Designing an antibody Fv against a Hyphomonadaceae toxin

The target is a toxin from Hyphomonadaceae, possibly a single domain of it: MTSLRLTDDARRDLADIRAYTLGMHGRTQADRYMRVLREGLKTLRQHPAIGYPVEDIHPGYRCYQISFHRVFYKIFDDAIAVVAILHQSQLPESQFEERGFTDPNSPPEKDQT

The starting Fv, with each chain numbered sequentially: VH: QVQLVQSGAEVKKPGSSVKVSCKASGGSFSSYFISWVRQAPGQGLEWMGWIFPNYRKSNYAQKFQGRVIITADESSNTAYMELNSLKSEDTAVYYCAKISLSGPGGGSDSDGRYLDIWGQGTMVTVSS VL: DIVLTQTPLSLPVSLGDQASISCRSSQSLLDDDGDTNLHWYLQKPGQSPKLLIYKVSNRASGVPDRFSGSGSGTDFTLKISRVEAEDLGVYFCSQTIEGFPITFGAGTKLELK

Predicted structure:
């Protein structure tokens, strides 16, 4: 079975998603949304080709959307490296070019579940 | 443990602006909400707004909408509150405070939306 | 905004007295998670506020057990079983039922007779 690994940046993205959702929507919604993300990452691990290529952003990268977030990843022989988990309103090109992040578009006040 | 250290006292004229800083020390403020709260002399506490520094997202209490700008600089672990068009009634101590949140591995009893760490406060005096 | 009404606004005591402070909310503070989002802060003279009790009845780290909080829905009470000199200052209740906005009661000044 292919292993899935998160970069330090991707782990920080997940922590931020949980913290923001908790502050805005409370514990139950934060836990539910993190479960949605974890199940989507499990699906990605099981089916590495499920995402679509995003060569115009970075050579060899693929994107898989889970709910309101896009998972950017690269496939190696025996592993998947998740390099970013970005809200669908964020512009991925600016994120990868800068990765010290200019603040992306404010998400609407909608629930992230 | 994170500590919040604020910039020093300021004396301002009416119509000017003030920018107060709030630096996290003993840790980073990634994945935290920072709120700003003020207290006029002899009076109670008034919430002004929040920022989530990693997203550079902020929101303001309706009373301050249009006069307050809350920003952050992640590279220096510093949040800022700028209040424009100062009036004498803006004379107050300004606090930054961290919202308690659980990160990965946090306990359920520590999950909450309350102000657990406060800065020492910054006195801003507005006088002609 | 949710209004918190504290009574009394001033509470003169002798050392060793029991003290009781009331906070009434204009709305229920019980959330969908079953948590009640009412918190207490103590501001000692010349100091910043410090968290005393969170979610009605949970003492913050280092808070002595002579402090207790109780209540539900809209009515809340902070009790001090035996007032000590270090307990003097202003007590604020605060609510975070929707996360933001945060609102505070007007404060109760605990002072010597």
């Amino acid at each position: 079975m292919t292993s899935l690994r998160l970069t330090d940046d991707a782990r920080r993205d997940l922590a931020d998603i949980r913290a923001y959702t908790l502050g805005m929507h409370g514990r139950t919604q934060a836990d539910r949304y993190m479960r949605v993300l974890r199940e989507g990452l499990k699906t990605l691990r099981q089916h590495p080709a499920i995402g679509y290529p995003v060569e115009d952003i970075h050579p060899g990268y693929r994107c898989y959307q889970i709910s309101f977030h896009r998972v950017f990843y690269k496939i190696f022989d025996d592993a998947i490296a998740v390099v970013a988990i970005l809200h669908q309103s964020q512009l991925p090109e600016s994120q990868f070019e800068e990765r010290g992040f200019t603040d992306p578009n404010s998400p609407p006040e909608k629930d992230q579940t | 443990q994170v500590q919040l250290v604020q910039s020093g006292a300021e004396v301002k004229k009416p119509g000017s602006s003030v920018k107060v800083s709030c630096k996290a020390s003993g840790g980073s403020f990634s994945s935290y909400f920072i709120s700003w709260v003020r207290q006029a002399p002899g009076q109670g506490l008034e919430w002004m707004g929040w920022i989530f520094p990693n997203y550079r997202k902020s929101n303001y209490a309706q009373k301050f909408q249009g006069r307050v700008i809350i920003t952050a600089d992640e590279s220096s672990n510093t949040a800022y509150m700028e209040l424009n068009s100062l009036k004498s009634e803006d004379t107050a101590v300004y606090y930054c405070a961290k919202i308690s949140l659980s990160g990965p591995g946090g306990g359920s009893d520590s999950d909450g939306r309350y102000l657990d760490i406060w800065g020492q406060g910054t006195m801003v005096t507005v006088s002609s | 905004d949710i209004v918190l009404t504290q009574t009394p606004l001033s509470l003169p005591v002798s050392l060793g007295d029991q003290a009781s402070i009331s906070c009434r909310s204009s709305q229920s503070l019980l959330d969908d998670d079953g948590d009640t989002n009412l918190h207490w802060y103590l501001q000692k003279p010349g100091q910043s506020p410090k968290l005393l009790i969170y979610k009605v009845s949970n003492r913050a780290s280092g808070v002595p057990d002579r402090f207790s909080g109780s209540g539900s829905g809209t009515d809340f009470t902070l009790k001090i079983s035996r007032v000590e000199a270090e307990d003097l200052g202003v007590y604020f209740c605060s609510q975070t039922i929707e996360g933001f906005p945060i609102t505070f009661g007007a404060g109760t000044k605990l002072e010597l007779k």

All structures and effects on binding described here are computed rather than measured.

Step 1. The modeled complex suggests that heavy-chain K57R+S102I loosens binding relative to the starting design, which remains the template. In CDR-H2, Lys57 both hydrogen-bonds to the target's Tyr20 and lies against it, whereas arginine keeps only the hydrogen bond. In CDR-H3, Ser102 grazes target Arg18 and Leu22, and isoleucine makes no lasting contact. Heavy-chain Ser110 gains a contact with Leu22, but heavy-chain Leu101 leaves target Ala19 and light-chain Asp35 loses its salt bridge to target Arg27, probably a poor exchange.

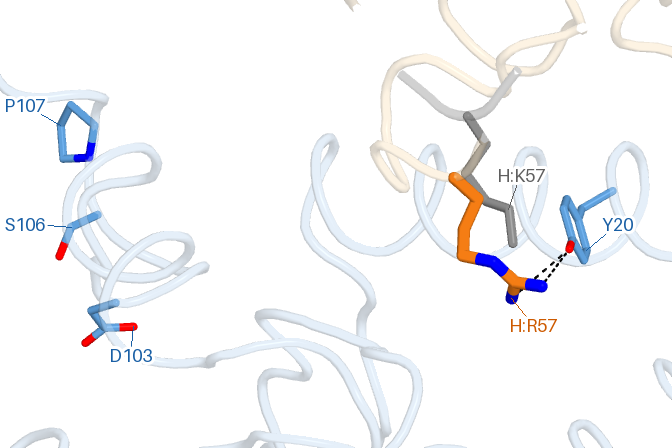
Heavy-chain K57R near target Tyr20, with the old side chain in gray, the new one in orange and target residues in blue. The close-ups each come from a single predicted structure, whose polar contacts are dashed; the discussion ignores those that don't recur across predictions.

Step 2. If heavy-chain L101I + light-chain D33A were made, binding would probably improve, and this variant becomes the template. Ile101 keeps leucine's contact with target Ala19 and also reaches Leu22, a nonpolar patch that suits a branched aliphatic side chain. In CDR-L1, Ala33 gives up the aspartate's contacts with target Thr28 but still rests on Arg27 and holds it through a backbone hydrogen bond. Light-chain Asp32 takes over the bonding to Thr28, and heavy-chain Asp111 settles against Leu22. The gain may come from covering Leu22 at little cost in hydrogen bonds.

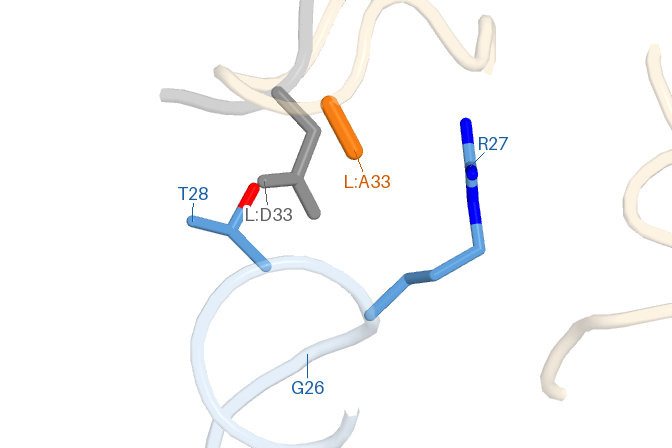
Light-chain D33A beside target Gly26, Arg27 and Thr28.

Step 3. The heavy-chain variant F52W+I101Y is predicted to be strongly affinity-lowering. In the template, Phe52 of CDR-H2 lies across Asp16, Ala19 and Tyr20 of the target helix, with Ile101 meeting Ala19 and Leu22. The variant cannot be placed reliably on the target, so there are no new contacts to inspect. Two larger rings converging on Ala19 may be more than this site can hold.

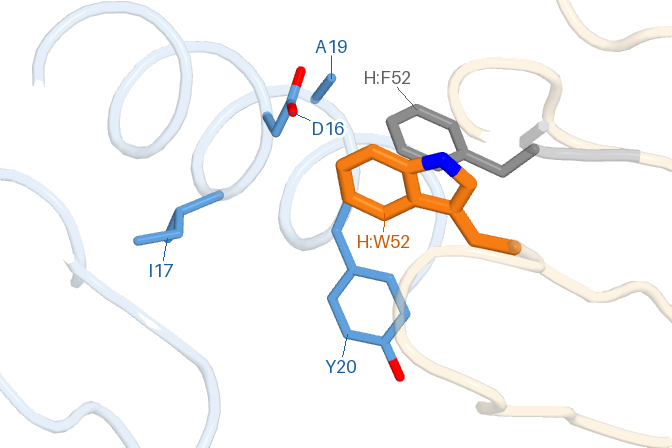
Heavy-chain F52W with target Asp16, Ile17, Ala19 and Tyr20.

Step 4. Introduced into the template, heavy-chain G112F + light-chain D35L produces a large loss in predicted binding. Phe112 in CDR-H3 only brushes target Leu22, as the glycine did, so the ring adds little. Leu35 cannot replace the aspartate's salt bridge to target Arg27, and light-chain Ala33 loses its backbone bond to that arginine too. Heavy-chain Ser31 and Tyr55 both let go of target Asp16, although Tyr55 picks up Gln90. Losing polar anchors at both ends of the site is a plausible cause.

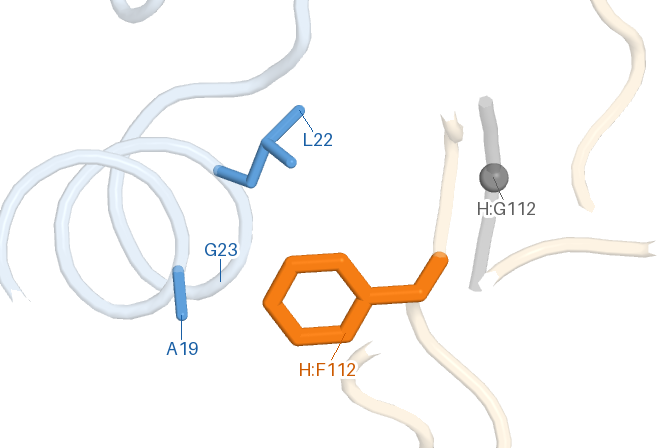
Heavy-chain G112F near target Ala19, Leu22 and Gly23.

Step 5. Modeling suggests that heavy-chain F33L+F52H+P104W+R113I greatly loosens binding compared with the template. Phe33 in CDR-H1 normally covers target Tyr20, Gly23 and Met24, next to Phe52, while Arg113 in CDR-H3 lies over Leu22 and Gly23. Pro104 has no stable contact. No dependable complex emerges, and the four mutations cannot be separated, but exchanging two central phenylalanines for a smaller and a more polar residue could well undermine the nonpolar core.

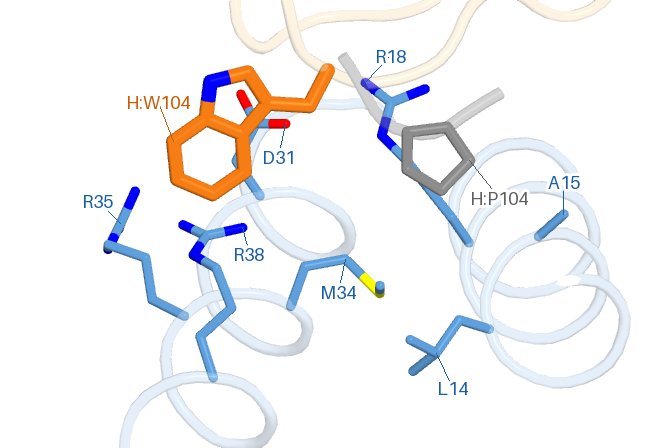
Heavy-chain P104W, overlaid on the template's pose, near target Leu14, Ala15, Arg18 and Met34.

Step 6. If heavy-chain F33Y+D111S+R113Y + light-chain D32H were made, binding would probably be severely compromised. Again the binding mode is too uncertain to read. The mutations remove two acids with partners in the template: Asp111 forms a salt bridge with target Arg18, and Asp32 hydrogen-bonds to Thr28. They also put tyrosines at two positions facing target Gly23, where the close approach to the helix may leave little room.

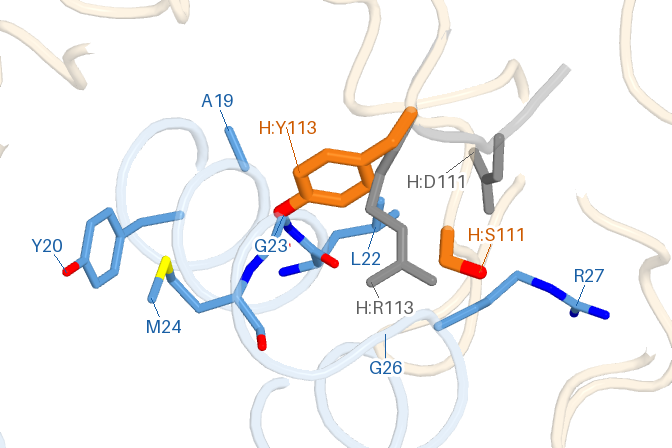
Heavy-chain R113Y and D111S, overlaid on the template's pose, near target Leu22, Gly23 and Arg27.

Step 7. The heavy-chain variant S28T+Y55F+I99T+S100G is predicted to be affinity-enhancing and becomes the template. Only position 55, in CDR-H2, touches the target consistently. Phenylalanine keeps the tyrosine's packing on Asp16 and Tyr20 and adds Ile17, so dropping the hydroxyl may let the ring sit better against this nonpolar side chain. The other three mutations could contribute through loop shape. The predicted gain comes despite light-chain Lys55 now lying near the like-charged target Arg27.

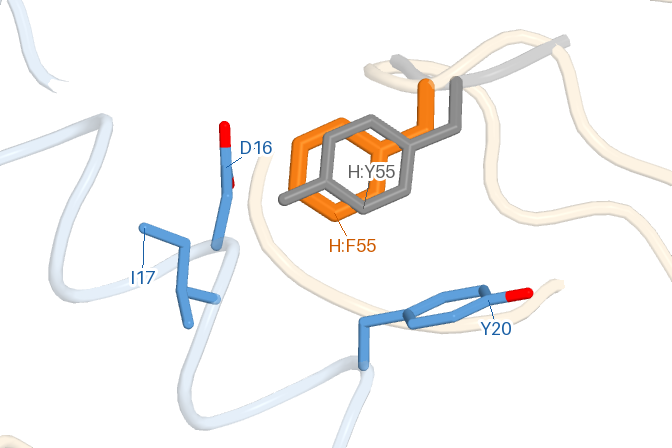
Heavy-chain Y55F against target Asp16, Ile17 and Tyr20.

Step 8. Introduced into the template, heavy-chain F52D+F55V+K57Q+I101P causes a steep drop in computed binding. Phe52, Phe55 and Lys57 all lean on target Tyr20, and Ile101 covers Ala19 and Leu22. No convincing pose remains to examine. The likely trouble is that two rings are stripped from around Tyr20 while a new carboxylate is placed where it would face target Asp16. Proline may also distort CDR-H3.

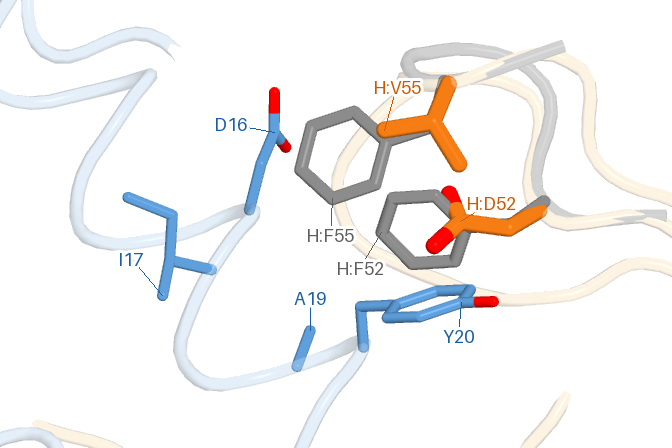
Heavy-chain F55V and F52D, overlaid on the template's pose, with target Asp16, Ile17, Ala19 and Tyr20.

Step 9. The modeled complex suggests that heavy-chain W50N+F55L leaves binding about unchanged, and the template stays. Asn50 loses the tryptophan's packing on target Tyr20 and Met24, and Leu55 retains only Tyr20. Heavy-chain Ile101 also leaves Ala19 and Leu22, and Arg113 leaves Gly23. In return, heavy-chain Asn59 meets Met24, while Ser31 and Arg113 hydrogen-bond to the target backbone at Asp16 and Leu22, respectively. These adjustments may compensate, and Trp50 appears replaceable, at least in this pairing.

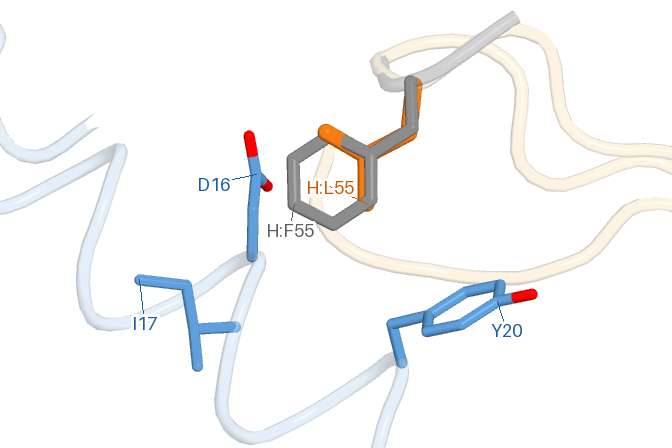
Heavy-chain F55L with target Asp16, Ile17 and Tyr20.

Step 10. If heavy-chain S31N+F33L were made, binding would probably be much weaker. Both positions are in CDR-H1: Ser31 fits against target Ala15 and Asp16 and hydrogen-bonds to the latter, while Phe33 spans Tyr20, Gly23 and Met24. As in step 5, which also carried F33L, no trustworthy complex forms. Leucine may be a poor substitute for a flat ring over the glycine, though the longer Asn31 could be responsible too.

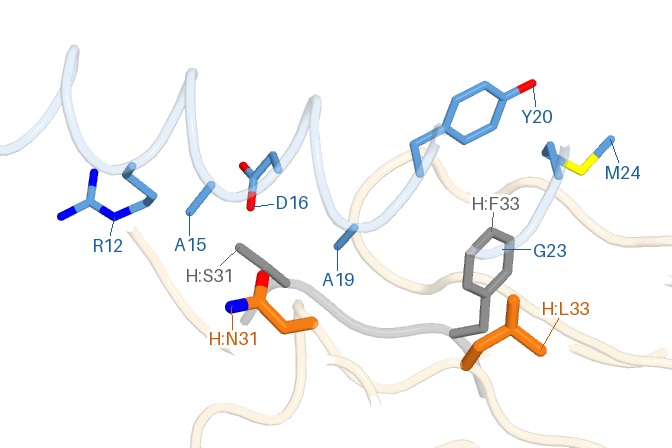
Heavy-chain F33L and S31N along target Ala15, Asp16, Tyr20, Gly23 and Met24.

Step 11. The heavy-chain variant S30G+D109R is computed to be affinity-enhancing and is carried forward as the template. Neither position, in CDR-H1 and CDR-H3 respectively, holds a contact with the target before or after, so direct contacts do not explain the result. Light-chain Lys55 no longer sits close to target Arg27, and relief of that repulsion may help.

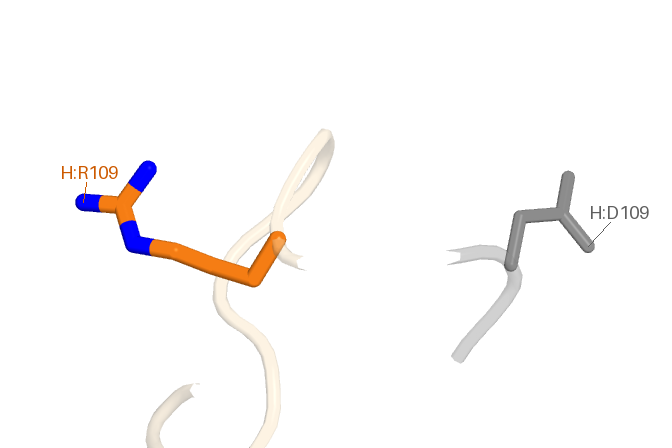
Heavy-chain D109R, with the previous binder overlaid on the new pose and no target residue close enough to draw.

Step 12. Introduced into the template, heavy-chain S31Y+F33W+F55A + light-chain D32W produces a large predicted loss in binding, and the Fv docks differently. Trp33 still covers target Tyr20, Gly23 and Met24, but Tyr31 loses the serine's hydrogen bond to Asp16. Ala55 meets Met24 instead of Asp16, Ile17 and Tyr20. Light-chain Trp32 trades the bond to Thr28 for packing on target Leu14, Ala15, Arg18 and Met34, which apparently does not repay the lost anchors.

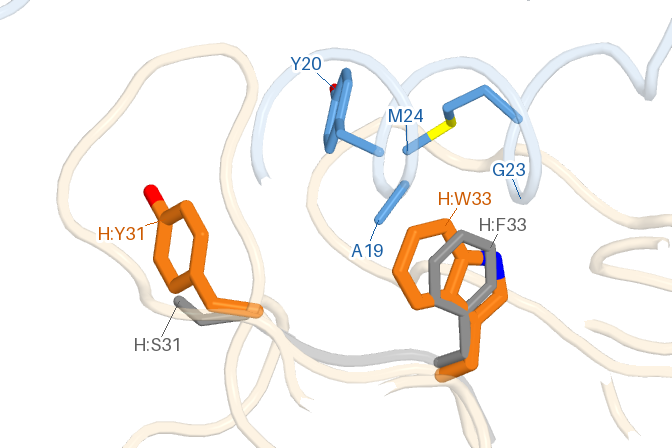
Heavy-chain F33W and S31Y, with the previous binder overlaid on the new pose, near target Ala19, Tyr20, Gly23 and Met24.

Step 13. The model suggests that heavy-chain S31K+R56T+I101M+D111P loosens binding sharply, again with an altered pose. Three template contacts disappear: Ser31 with target Asp16, the salt bridge from Arg56 in CDR-H2 to target Glu98, and Ile101 with Ala19. Pro111 finds target Ala15, where the aspartate only skimmed Arg18, Leu22 and Arg27. Lys31 does not pair with Asp16 despite its charge, hinting that a short side chain matters more here.

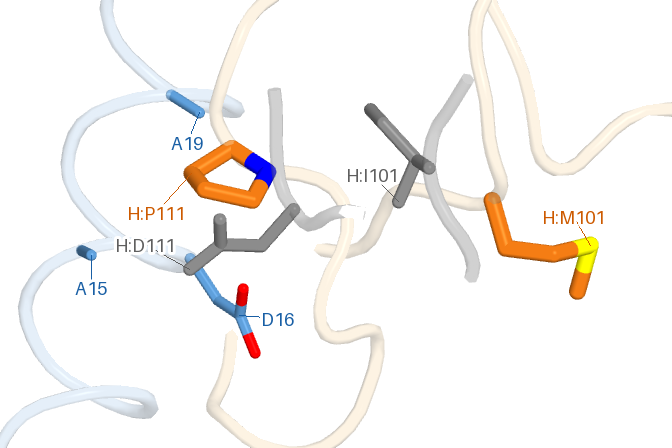
Heavy-chain D111P and I101M, with the previous binder overlaid on the new pose, near target Ala15, Asp16 and Ala19.

Step 14. If heavy-chain F55V+R113H were made, binding would probably suffer badly. The pose shifts, leaving Val55 on target Met24 and away from Asp16, Ile17 and Tyr20, much like Ala55 in step 12. His113 hydrogen-bonds to the backbone of target Ala19 in place of the arginine's packing on Gly23. Since leucine was tolerated at 55, valine and alanine may simply be too short, although neither was tried alone.

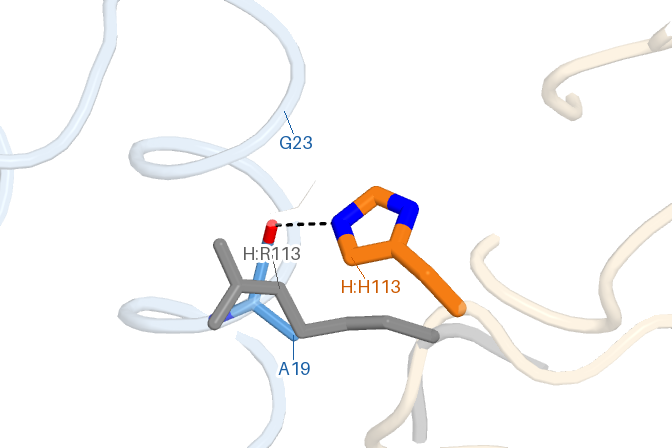
Heavy-chain R113H, with the previous binder overlaid on the new pose, near target Ala19 and Gly23.

Step 15. The heavy-chain variant N54Y+R113L is predicted to be affinity-lowering, so the template stands. Tyr54 in CDR-H2 still touches target Asp16 but replaces the asparagine's hydrogen bond to it with bonds to Asp13, Gln95 and Arg99. Leu113 covers target Leu22 as well as Gly23, and heavy-chain Pro104 reaches Ala15. However, heavy-chain Phe55 slips off Ile17, and light-chain Lys55 again approaches Arg27. The new contacts seem to be worth less than the fit they disturb.

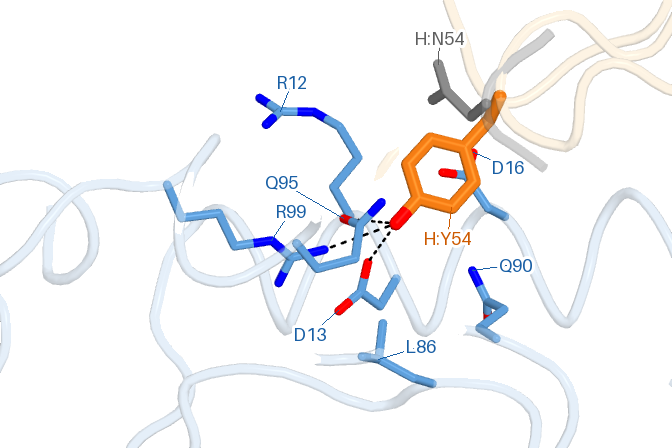
Heavy-chain N54Y among target Asp13, Asp16, Gln95 and Arg99.

The best design is the template from step 11, with a confidently modeled interface and much better predicted binding than the start. It carries heavy-chain S28T+S30G+Y55F+I99T+S100G+L101I+D109R and light-chain D33A.

Its sequence is: VH: QVQLVQSGAEVKKPGSSVKVSCKASGGTFGSYFISWVRQAPGQGLEWMGWIFPNFRKSNYAQKFQGRVIITADESSNTAYMELNSLKSEDTAVYYCAKTGISGPGGGSRSDGRYLDIWGQGTMVTVSS VL: DIVLTQTPLSLPVSLGDQASISCRSSQSLLDDAGDTNLHWYLQKPGQSPKLLIYKVSNRASGVPDRFSGSGSGTDFTLKISRVEAEDLGVYFCSQTIEGFPITFGAGTKLELK

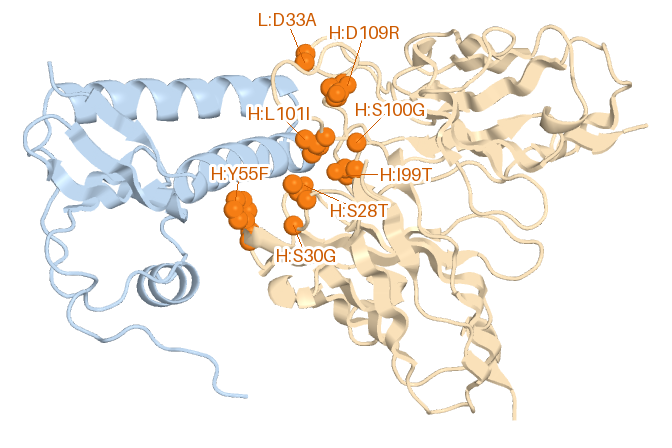
The final complex, with the target in pale blue, the binder in pale orange and side chains that differ from the start as orange spheres.

The predictions favor a binder that covers the target's helical face from Asp16 to Met24 with closely fitted nonpolar groups. Heavy-chain Phe33, Phe52 and Phe55 surround Tyr20, supported by Trp50 and Lys57, while light-chain Phe100 meets Met24. Heavy-chain Ile101 supplies a branched aliphatic group at Ala19, and Arg113 lies over Gly23. Around this core, the models favor small polar residues at heavy-chain 31 and 54 for target Asp16, and an arginine at heavy-chain 56 for Glu98. Light-chain aspartates at 32 and 35 serve Thr28 and Arg27, with alanine sufficient at light-chain 33.

Because the mutations came in groups, the warnings for individual positions are inferences. The predictions argue against replacing heavy-chain Phe33 or Phe52, even with other aromatics, and against enlarging heavy-chain 31 or shrinking 55 to valine or alanine. They also disfavor losing the salt bridge to target Arg27 or giving up hydrogen bonds to Asp16 for new contacts at the edge of the site.